# Designing a minibinder for ribosomal protein L7AE

The target is the large-subunit ribosomal protein L7AE from Bacillota.

Target sequence: MERLRSSKKRIIGLKQTLKAIKNGTVNIVYLANDADEPIKNSILEECRGKDIEIVQIDTMKKLGEACGIDVNASCASILKG

Starting binder sequence: GLEIRVTIVDEDEDGVLFSIRMGGEVIEYIVDKEDFIEILLSYLKKYDVTSFTPDKEDPNTYIVTVP

Modelled complex:
Amino acid sequence: MERLRSSKKRIIGLKQTLKAIKNGTVNIVYLANDADEPIKNSILEECRGKDIEIVQIDTMKKLGEACGIDVNASCASILKG
Amino acid sequence: GLEIRVTIVDEDEDGVLFSIRMGGEVIEYIVDKEDFIEILLSYLKKYDVTSFTPDKEDPNTYIVTVP
């Protein structure tokens, strides 16, 4: 998770993460294991057939902390540099 | 004290692009619009904010002062 913690261009949340996957502007997605199943399924389906690394994170709390925020995050990503 | 600059860079009906500048470091966030206020406040919660005022020269930037 060091890449997310050191990143400068962070995407947080389902809608913006899905949009970025569709637009091809990310190649890594962080997904919290305790996120709601429909959220996880939406991300996995959108990544299908694409060259995108999916990193599973134990909890939404840990993912939020890695993003530098004190709220739960179900998913996050980093804009390609 | 420390000065934090929050700039709303772009916004549409689905999302917000904002930046947080602190010292020489800038981090940009793209978030779902309905989450923007909660995320911004959660970031700022770890500081004891003493003022929150719009920048005189850029209405999209807010100056946040901490002790």
């Amino acid at each position: 998770m060091e890449r997310l913690r050191s990143s400068k261009k962070r995407i947080i949340g389902l809608k913006q993460t899905l949009k970025a996957i569709k637009n091809g502007t990310v190649n890594i997605v962080y997904l919290a294991n305790d996120a709601d199943e429909p959220i996880k399924n939406s991300i996995l389906e959108e990544c299908r057939g694409k060259d995108i690394e999916i990193v599973q994170i134990d909890t939404m709390k840990k993912l939020g902390e890695a993003c530098g925020i004190d709220v739960n995050a179900s998913c996050a990503s980093i804009l390609k540099g | 004290g420390l000065e934090i600059r929050v700039t709303i860079v772009d916004e549409d009906e689905d999302g917000v692009l904002f930046s947080i500048r602190m010292g020489g470091e800038v981090i940009e966030y793209i978030v779902d619009k309905e989450d923007f206020i909660e995320i911004l406040l959660s970031y700022l919660k770890k500081y004891d904010v003493t003022s929150f005022t719009p920048d005189k020269e850029d209405p999209n930037t807010y100056i946040v002062t901490v002790p």

Every structure and binding outcome described here is computed, not measured.

## Trial 1

The template, meaning the best design so far, is initially the starting binder. Its Tyr29 rests against target Arg10 and Ile12 and hydrogen-bonds to Arg10 and the Cys67 backbone, while its Glu38 touches target Val71. Would Tyr29Glu + Glu38Met be an upgrade?

Prediction: No, a downgrade, so the template stays. Binder Glu29 forms a salt bridge with target Arg10, and Met38 still meets target Val71. The new charge pair may not repay the loss of the tyrosine's other contacts, though either substitution could be responsible.

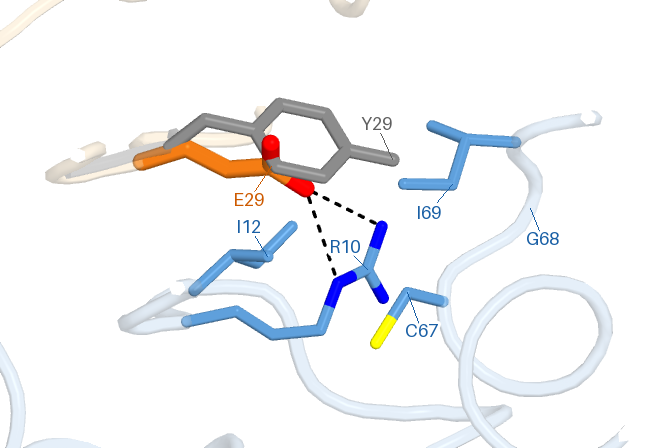
Tyr29Glu near target Arg10, Ile12 and Cys67, with the old side chain gray, the new one orange and target residues blue. These views use one predicted model apiece and draw its polar contacts as dashes; only those that persist from model to model count as bonds in the text.

## Trial 2

Ile27, on the binder's third strand, leans on target Arg10, and Glu38, on its helix, meets target Val71. True or false: would Ile27Ser + Glu38Gln outperform the template?

Prediction: False, it would underperform. Binder Gln38 keeps its contact, but Ser27 only grazes target Lys8, and binder Tyr29 loses its hydrogen bond to target Cys67. Serine may be too small to support this end of the strand.

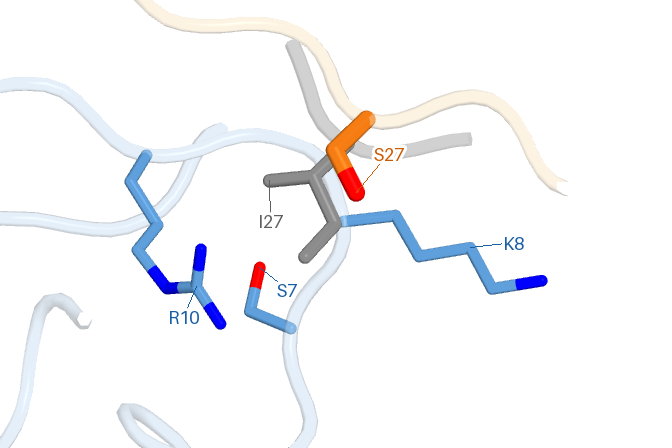
Ile27Ser beside target Ser7, Lys8 and Arg10.

## Trial 3

Binder Ile30 pairs backbone to backbone with target Arg10 and Ile12 and nestles against Ile11, Gln16 and Leu79. Binder Ser42 touches target Asp70 and hydrogen-bonds to its backbone. Does Ile30Pro + Ser42His raise, lower or preserve binding?

Prediction: It lowers modelled binding sharply. No reliable bound arrangement emerges, so the new contacts are unknown. Proline lacks the amide hydrogen needed for strand pairing, a plausible cause, but the bulky histidine may also interfere.

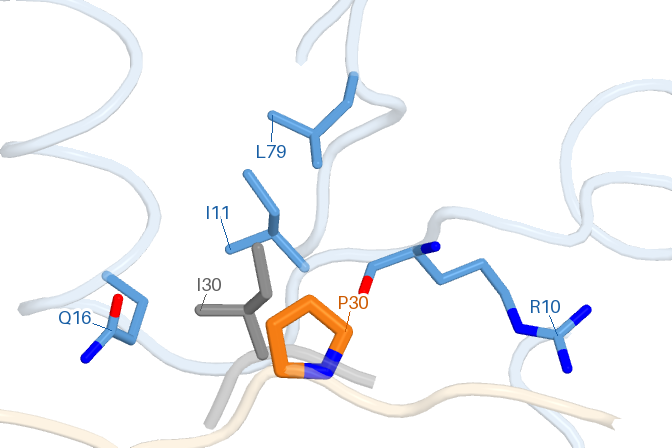
Ile30Pro with target Arg10, Ile11, Gln16 and Leu79.

## Trial 4

Binder Ile27 lies against target Arg10, and binder Ile39 against target Ile69. What is your call on Ile27Trp + Ile39Trp: keep, cut or indifferent?

Prediction: Cut; expected binding worsens greatly. Binder Trp27 contacts target Lys8 instead, while Trp39 stays on target Ile69. The binder's Ser42 stops packing against target Asp70, and its Lys46 loses a hydrogen bond to target Gly68. The large rings may keep the strand and helix from seating closely.

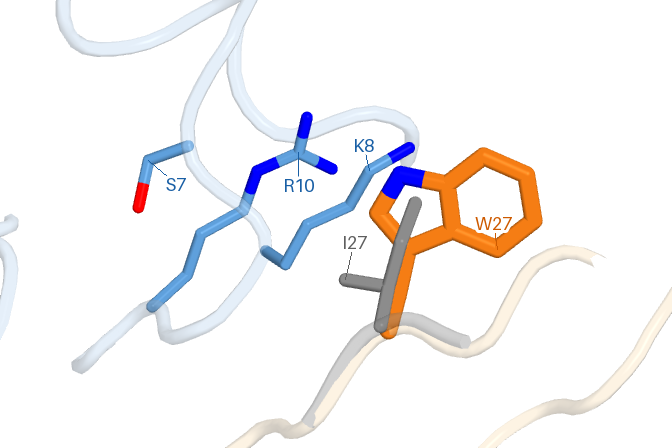
Ile27Trp alongside target Ser7, Lys8 and Arg10.

## Trial 5

Leu2, on the binder's first strand, has no lasting target contact, and its helix residue Lys45 only brushes target Asp70. How does Leu2Phe + Lys45Ser compare with the template?

Prediction: It probably outperforms the template, and both substitutions carry forward. Neither new residue engages the target more than before, but binder Ile39 gains packing with target Ile12, and binder Ser42 with target Val71. The benefit may be indirect, through how the helix settles, and cannot be assigned to either substitution.

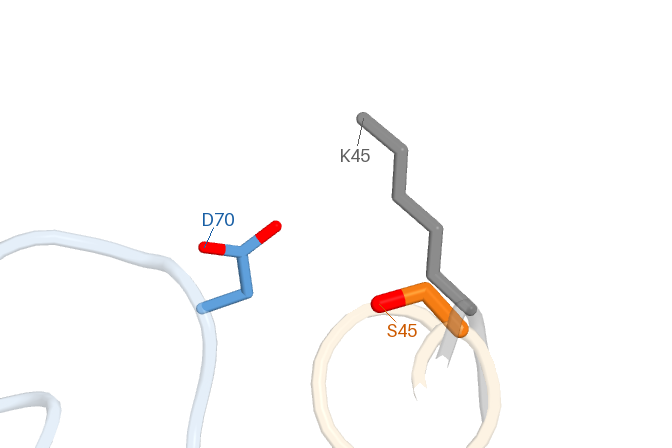
Lys45Ser near target Asp70.

## Trial 6

On the binder's helix, Glu38 rests on target Val71, while Tyr43 skims target Gly68 and Ile69. Suppose someone swaps in Glu38Val + Tyr43Asp. Is that an upgrade?

Prediction: No, a downgrade. Binder Asp43 gains a hydrogen bond to the target Asp70 backbone, but Val38 hardly reaches target Val71, and both packing contacts gained in Trial 5 disappear. Looser packing along this target loop seems to outweigh the added bond.

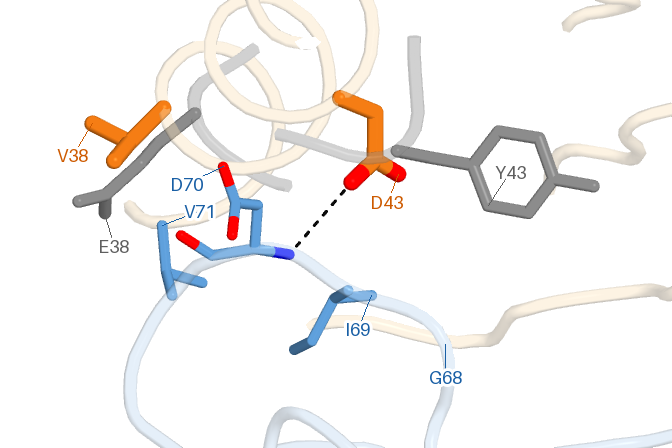
Tyr43Asp and Glu38Val along target Gly68, Ile69, Asp70 and Val71.

## Trial 7

Binder Asp32, on the third strand, sits against target Gly13 and Lys15 and hydrogen-bonds to the backbone of Lys15 and Gln16. Binder Ser45 grazes target Asp70. True or false: would Asp32Tyr + Ser45Ala beat the template?

Prediction: False, it would fall far behind. Binder Ala45 remains marginal, and Tyr32 contacts target Lys15 without the old backbone bonds. Binder Ile30, Glu34 and Ile39 lose contacts with target Leu79, Lys15 and Ile69, respectively. A small, negative aspartate probably caps the exposed amides at the start of the target helix, a job that suits tyrosine poorly.

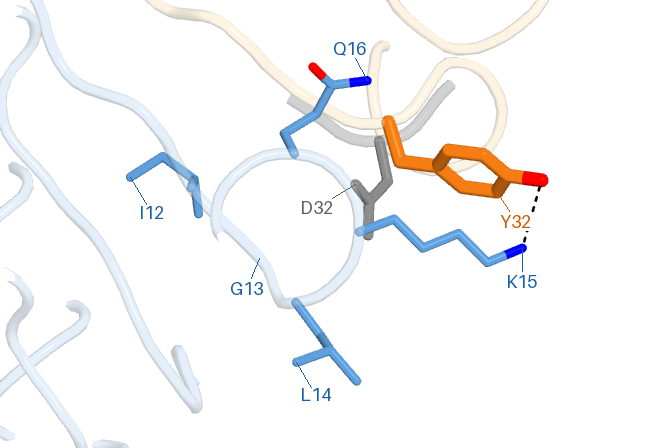
Asp32Tyr beside target Gly13, Lys15 and Gln16.

## Trial 8

The backbone of binder loop residue Asp14 hydrogen-bonds to target Gln16, which binder Gly15 scarcely reaches. Does Asp14Ala + Gly15Gln raise, lower or preserve binding?

Prediction: It lowers computed binding substantially. Binder Gln15 packs and hydrogen-bonds with target Gln16, but Ala14 disengages. Despite some new contacts along the third strand, binder Asp12 loses its salt bridge to target Lys19, and binder Tyr29 its hydrogen bond to target Arg10. Replacing glycine, which permits unusual backbone angles, may distort the turn.

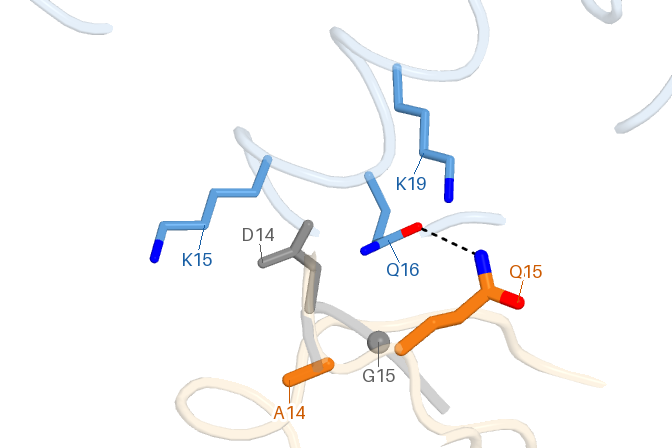
Gly15Gln and Asp14Ala near target Lys15, Gln16 and Lys19.

## Trial 9

Binder Val26 lightly touches target Lys8, and binder Ile27 now lies against both target Lys8 and Arg10. Is Val26Gln + Ile27Asp one to keep, cut or treat with indifference?

Prediction: Cut; predicted binding worsens. Binder Gln26 stays peripheral, and Asp27 only skims target Ser7, Lys8 and Arg10, forming no salt bridge. These basic residues have long hydrocarbon stems, which may suit isoleucine better than a short acid.

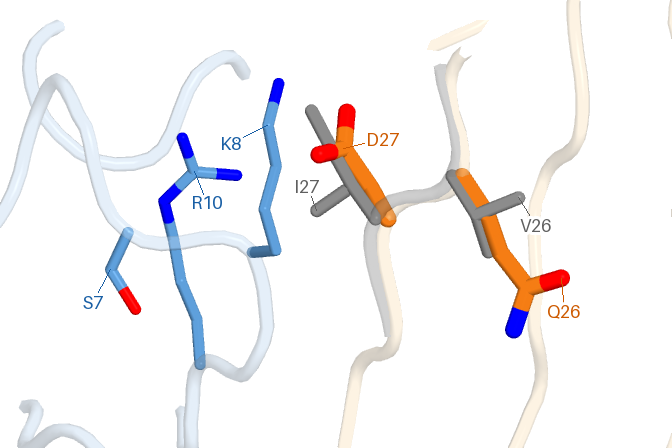
Ile27Asp and Val26Gln beside target Ser7, Lys8 and Arg10.

## Trial 10

Binder Asp12 forms a salt bridge with target Lys19, while binder Tyr43 brushes target Gly68 and Ile69. How would you rate Asp12Asn + Tyr43His against the template?

Prediction: It probably underperforms. Binder Asn12 makes no stable contact, and His43 only grazes target Gly68. The packing gained in Trial 5 vanishes, as it does with Asp43 in Trial 6, so the cost may lie in the helix rather than the missing salt bridge.

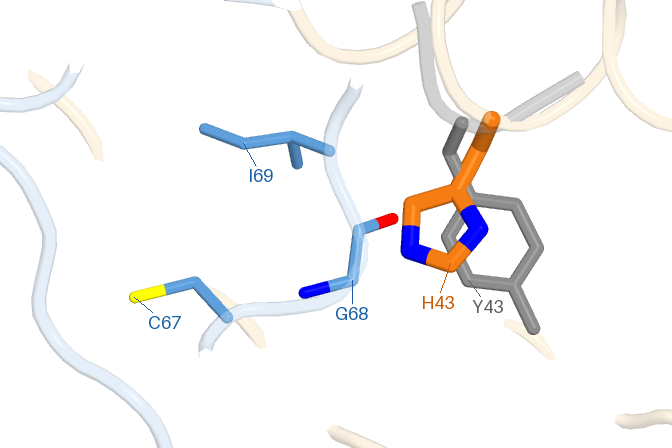
Tyr43His near target Cys67, Gly68 and Ile69.

## Trial 11

Binder Ser42 touches target Ile69, Asp70 and Val71 and hydrogen-bonds to the Asp70 backbone. Binder Tyr43 sits at the fringe of target Gly68 and Ile69. Would swapping in Ser42Gly + Tyr43Thr be an upgrade?

Prediction: Yes, an upgrade, and this becomes the template. Binder Gly42 bonds backbone to backbone with target Asp70, while Thr43 stays at the fringe. Binder Ser45 gains a hydrogen bond to target Asp70 and binder Tyr29 reaches target Ile69, although binder Lys46 releases target Gly68. Having no side chain may let glycine bring the backbones together, but its effect is not isolated.

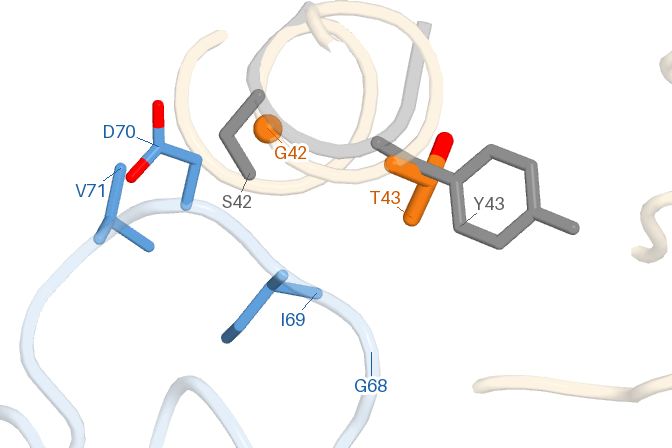
Ser42Gly and Tyr43Thr along target Gly68, Ile69, Asp70 and Val71.

## Trial 12

Binder Asp12 pairs with target Lys19, and binder Asp32 holds the backbone of target Lys15 and Gln16. True or false: would Asp12Ser + Asp32Phe outperform the template?

Prediction: False, it would underperform. Binder Ser12 disengages, though binder Asp14 takes over the bridge to target Lys19. Binder Phe32 merely rests on target Lys15, which loses its salt bridge with binder Glu34. As with tyrosine, the missing helix cap is a likely cost.

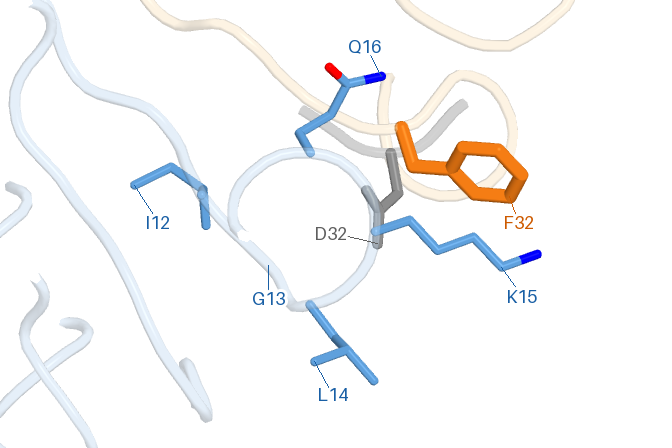
Asp32Phe beside target Gly13, Lys15 and Gln16.

## Trial 13

Binder Thr43 grazes target Gly68 and Ile69, and the binder's terminal Pro67 has no persistent target contact. Does Thr43Tyr + Pro67Ala raise, lower or preserve binding?

Prediction: It raises expected binding, and both substitutions join the template. The restored Tyr43 only skims target Gly68 through Asp70, and binder Ala67 stays unengaged. Binder Lys46 regains its bond to target Gly68, while binder Tyr29 and Ser45 lose the contacts added in Trial 11. This exchange does not clearly explain the gain.

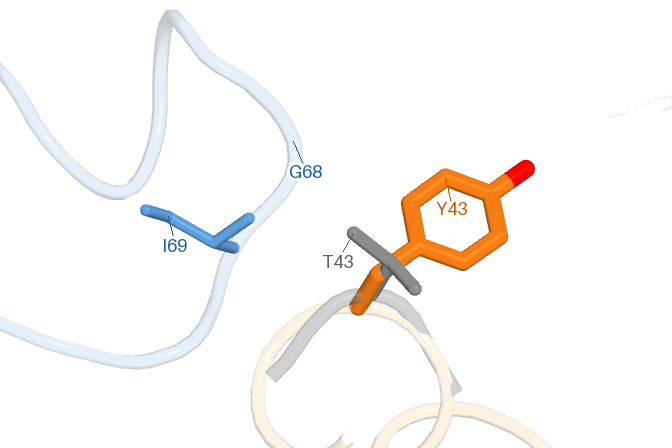
Thr43Tyr near target Gly68 and Ile69.

## Trial 14

Binder Val26 brushes target Lys8, and binder Lys46 hydrogen-bonds to the target Gly68 backbone. What is your call on Val26Met + Lys46Arg: keep, cut or indifferent?

Prediction: Indifferent; modelled binding is flat, and the template stays. Binder Met26 remains peripheral, while Arg46 keeps the bond and adds packing against target Gly68 and Ile69. Either long, basic side chain appears able to serve as the donor.

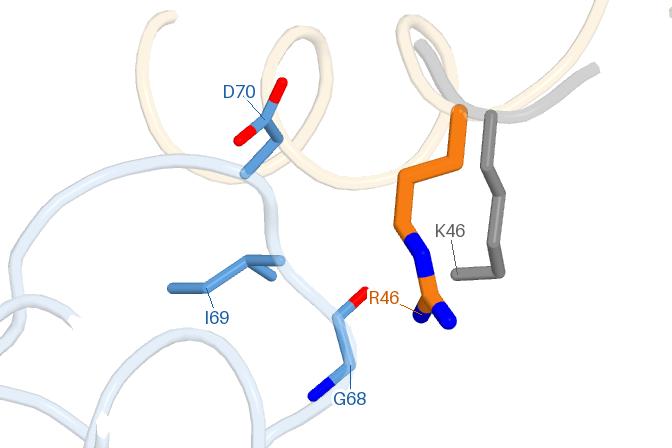
Lys46Arg beside target Gly68, Ile69 and Asp70.

## Trial 15

Binder Ile27 leans on target Arg10, while binder Tyr43 lightly touches target Gly68 through Asp70. How does Ile27Pro + Tyr43Phe fare against the template?

Prediction: It probably underperforms by a wide margin. Binder Phe43 keeps the same faint contacts, but Pro27 leaves target Arg10 and hardly reaches Lys8. Proline may disturb the pairing strand as well as remove packing, although the lost tyrosine hydroxyl could contribute.

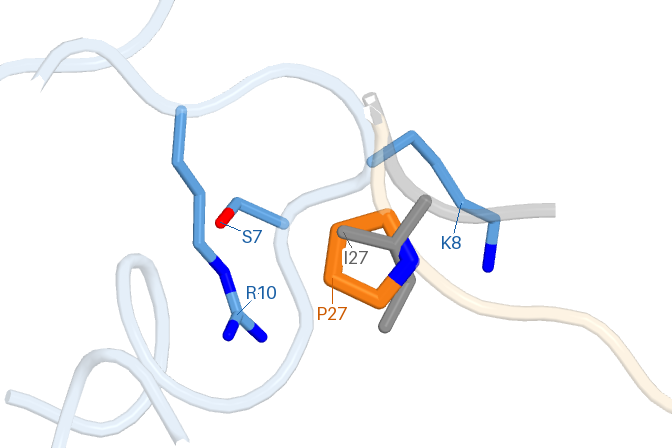
Ile27Pro with target Ser7, Lys8 and Arg10.

## Trial 16

Binder Asp12 makes a salt bridge to target Lys19, and the backbone of binder Asp14 bonds to target Gln16. Suppose Asp12Thr + Asp14Ser goes in. Is that an upgrade?

Prediction: No, more of a wash, so the template stays. Binder Thr12 loses the salt bridge, while Ser14 preserves the backbone bond, which needs no acidic side chain. The charge pair with target Lys19 therefore seems dispensable.

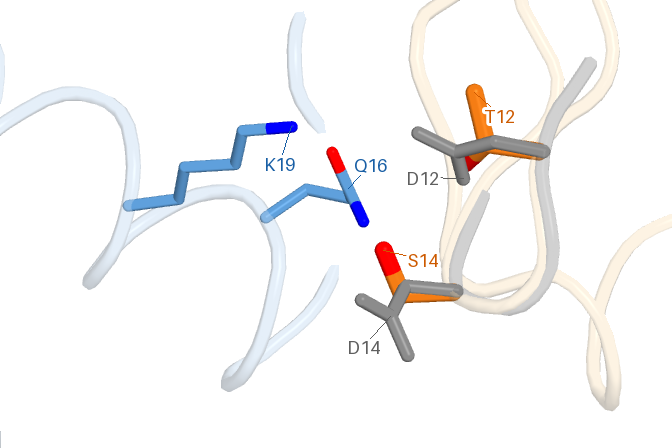
Asp14Ser and Asp12Thr near target Gln16 and Lys19.

## What this target wants from a binder

The best design comes from Trial 13 and carries Leu2Phe + Ser42Gly + Lys45Ser + Pro67Ala. It is predicted to bind far better than the starting binder, with a confidently modelled interface.

Final binder sequence: GFEIRVTIVDEDEDGVLFSIRMGGEVIEYIVDKEDFIEILLGYLSKYDVTSFTPDKEDPNTYIVTVA

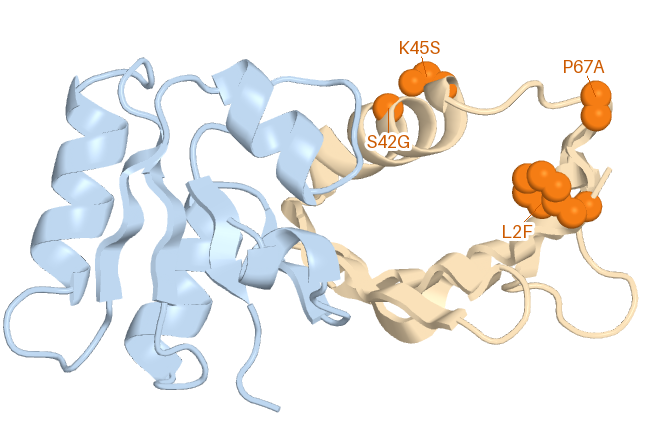
The whole final complex, with the target pale blue, the binder pale orange and side chains that differ from the start as orange spheres.

Because substitutions come in pairs, preferences at single positions are inferences. The predictions favor a binder strand whose Glu28 and Ile30 pair with the backbone of target Lys8, Arg10 and Ile12. Along it, they favor isoleucine at 27 against target Arg10, tyrosine at 29 for both packing and hydrogen bonds, hydrophobic isoleucine at 30, and aspartate at 32 to cap the target helix, with binder Glu34 pairing with target Lys15.

Facing the target loop from Gly68 to Val71, they favor a closely seated binder helix with Glu38 and Ile39 for packing, a tiny Gly42, and lysine or arginine at 46. Binder positions 12, 14 and 26 appear to tolerate some change.

The predictions disfavor designs with proline in the pairing strand, aromatic rings at 32, tryptophans at 27 and 39, small polar residues at 27, or a turn that gives up Gly15. In these models, an added hydrogen bond or salt bridge seldom makes up for lost packing or backbone contacts.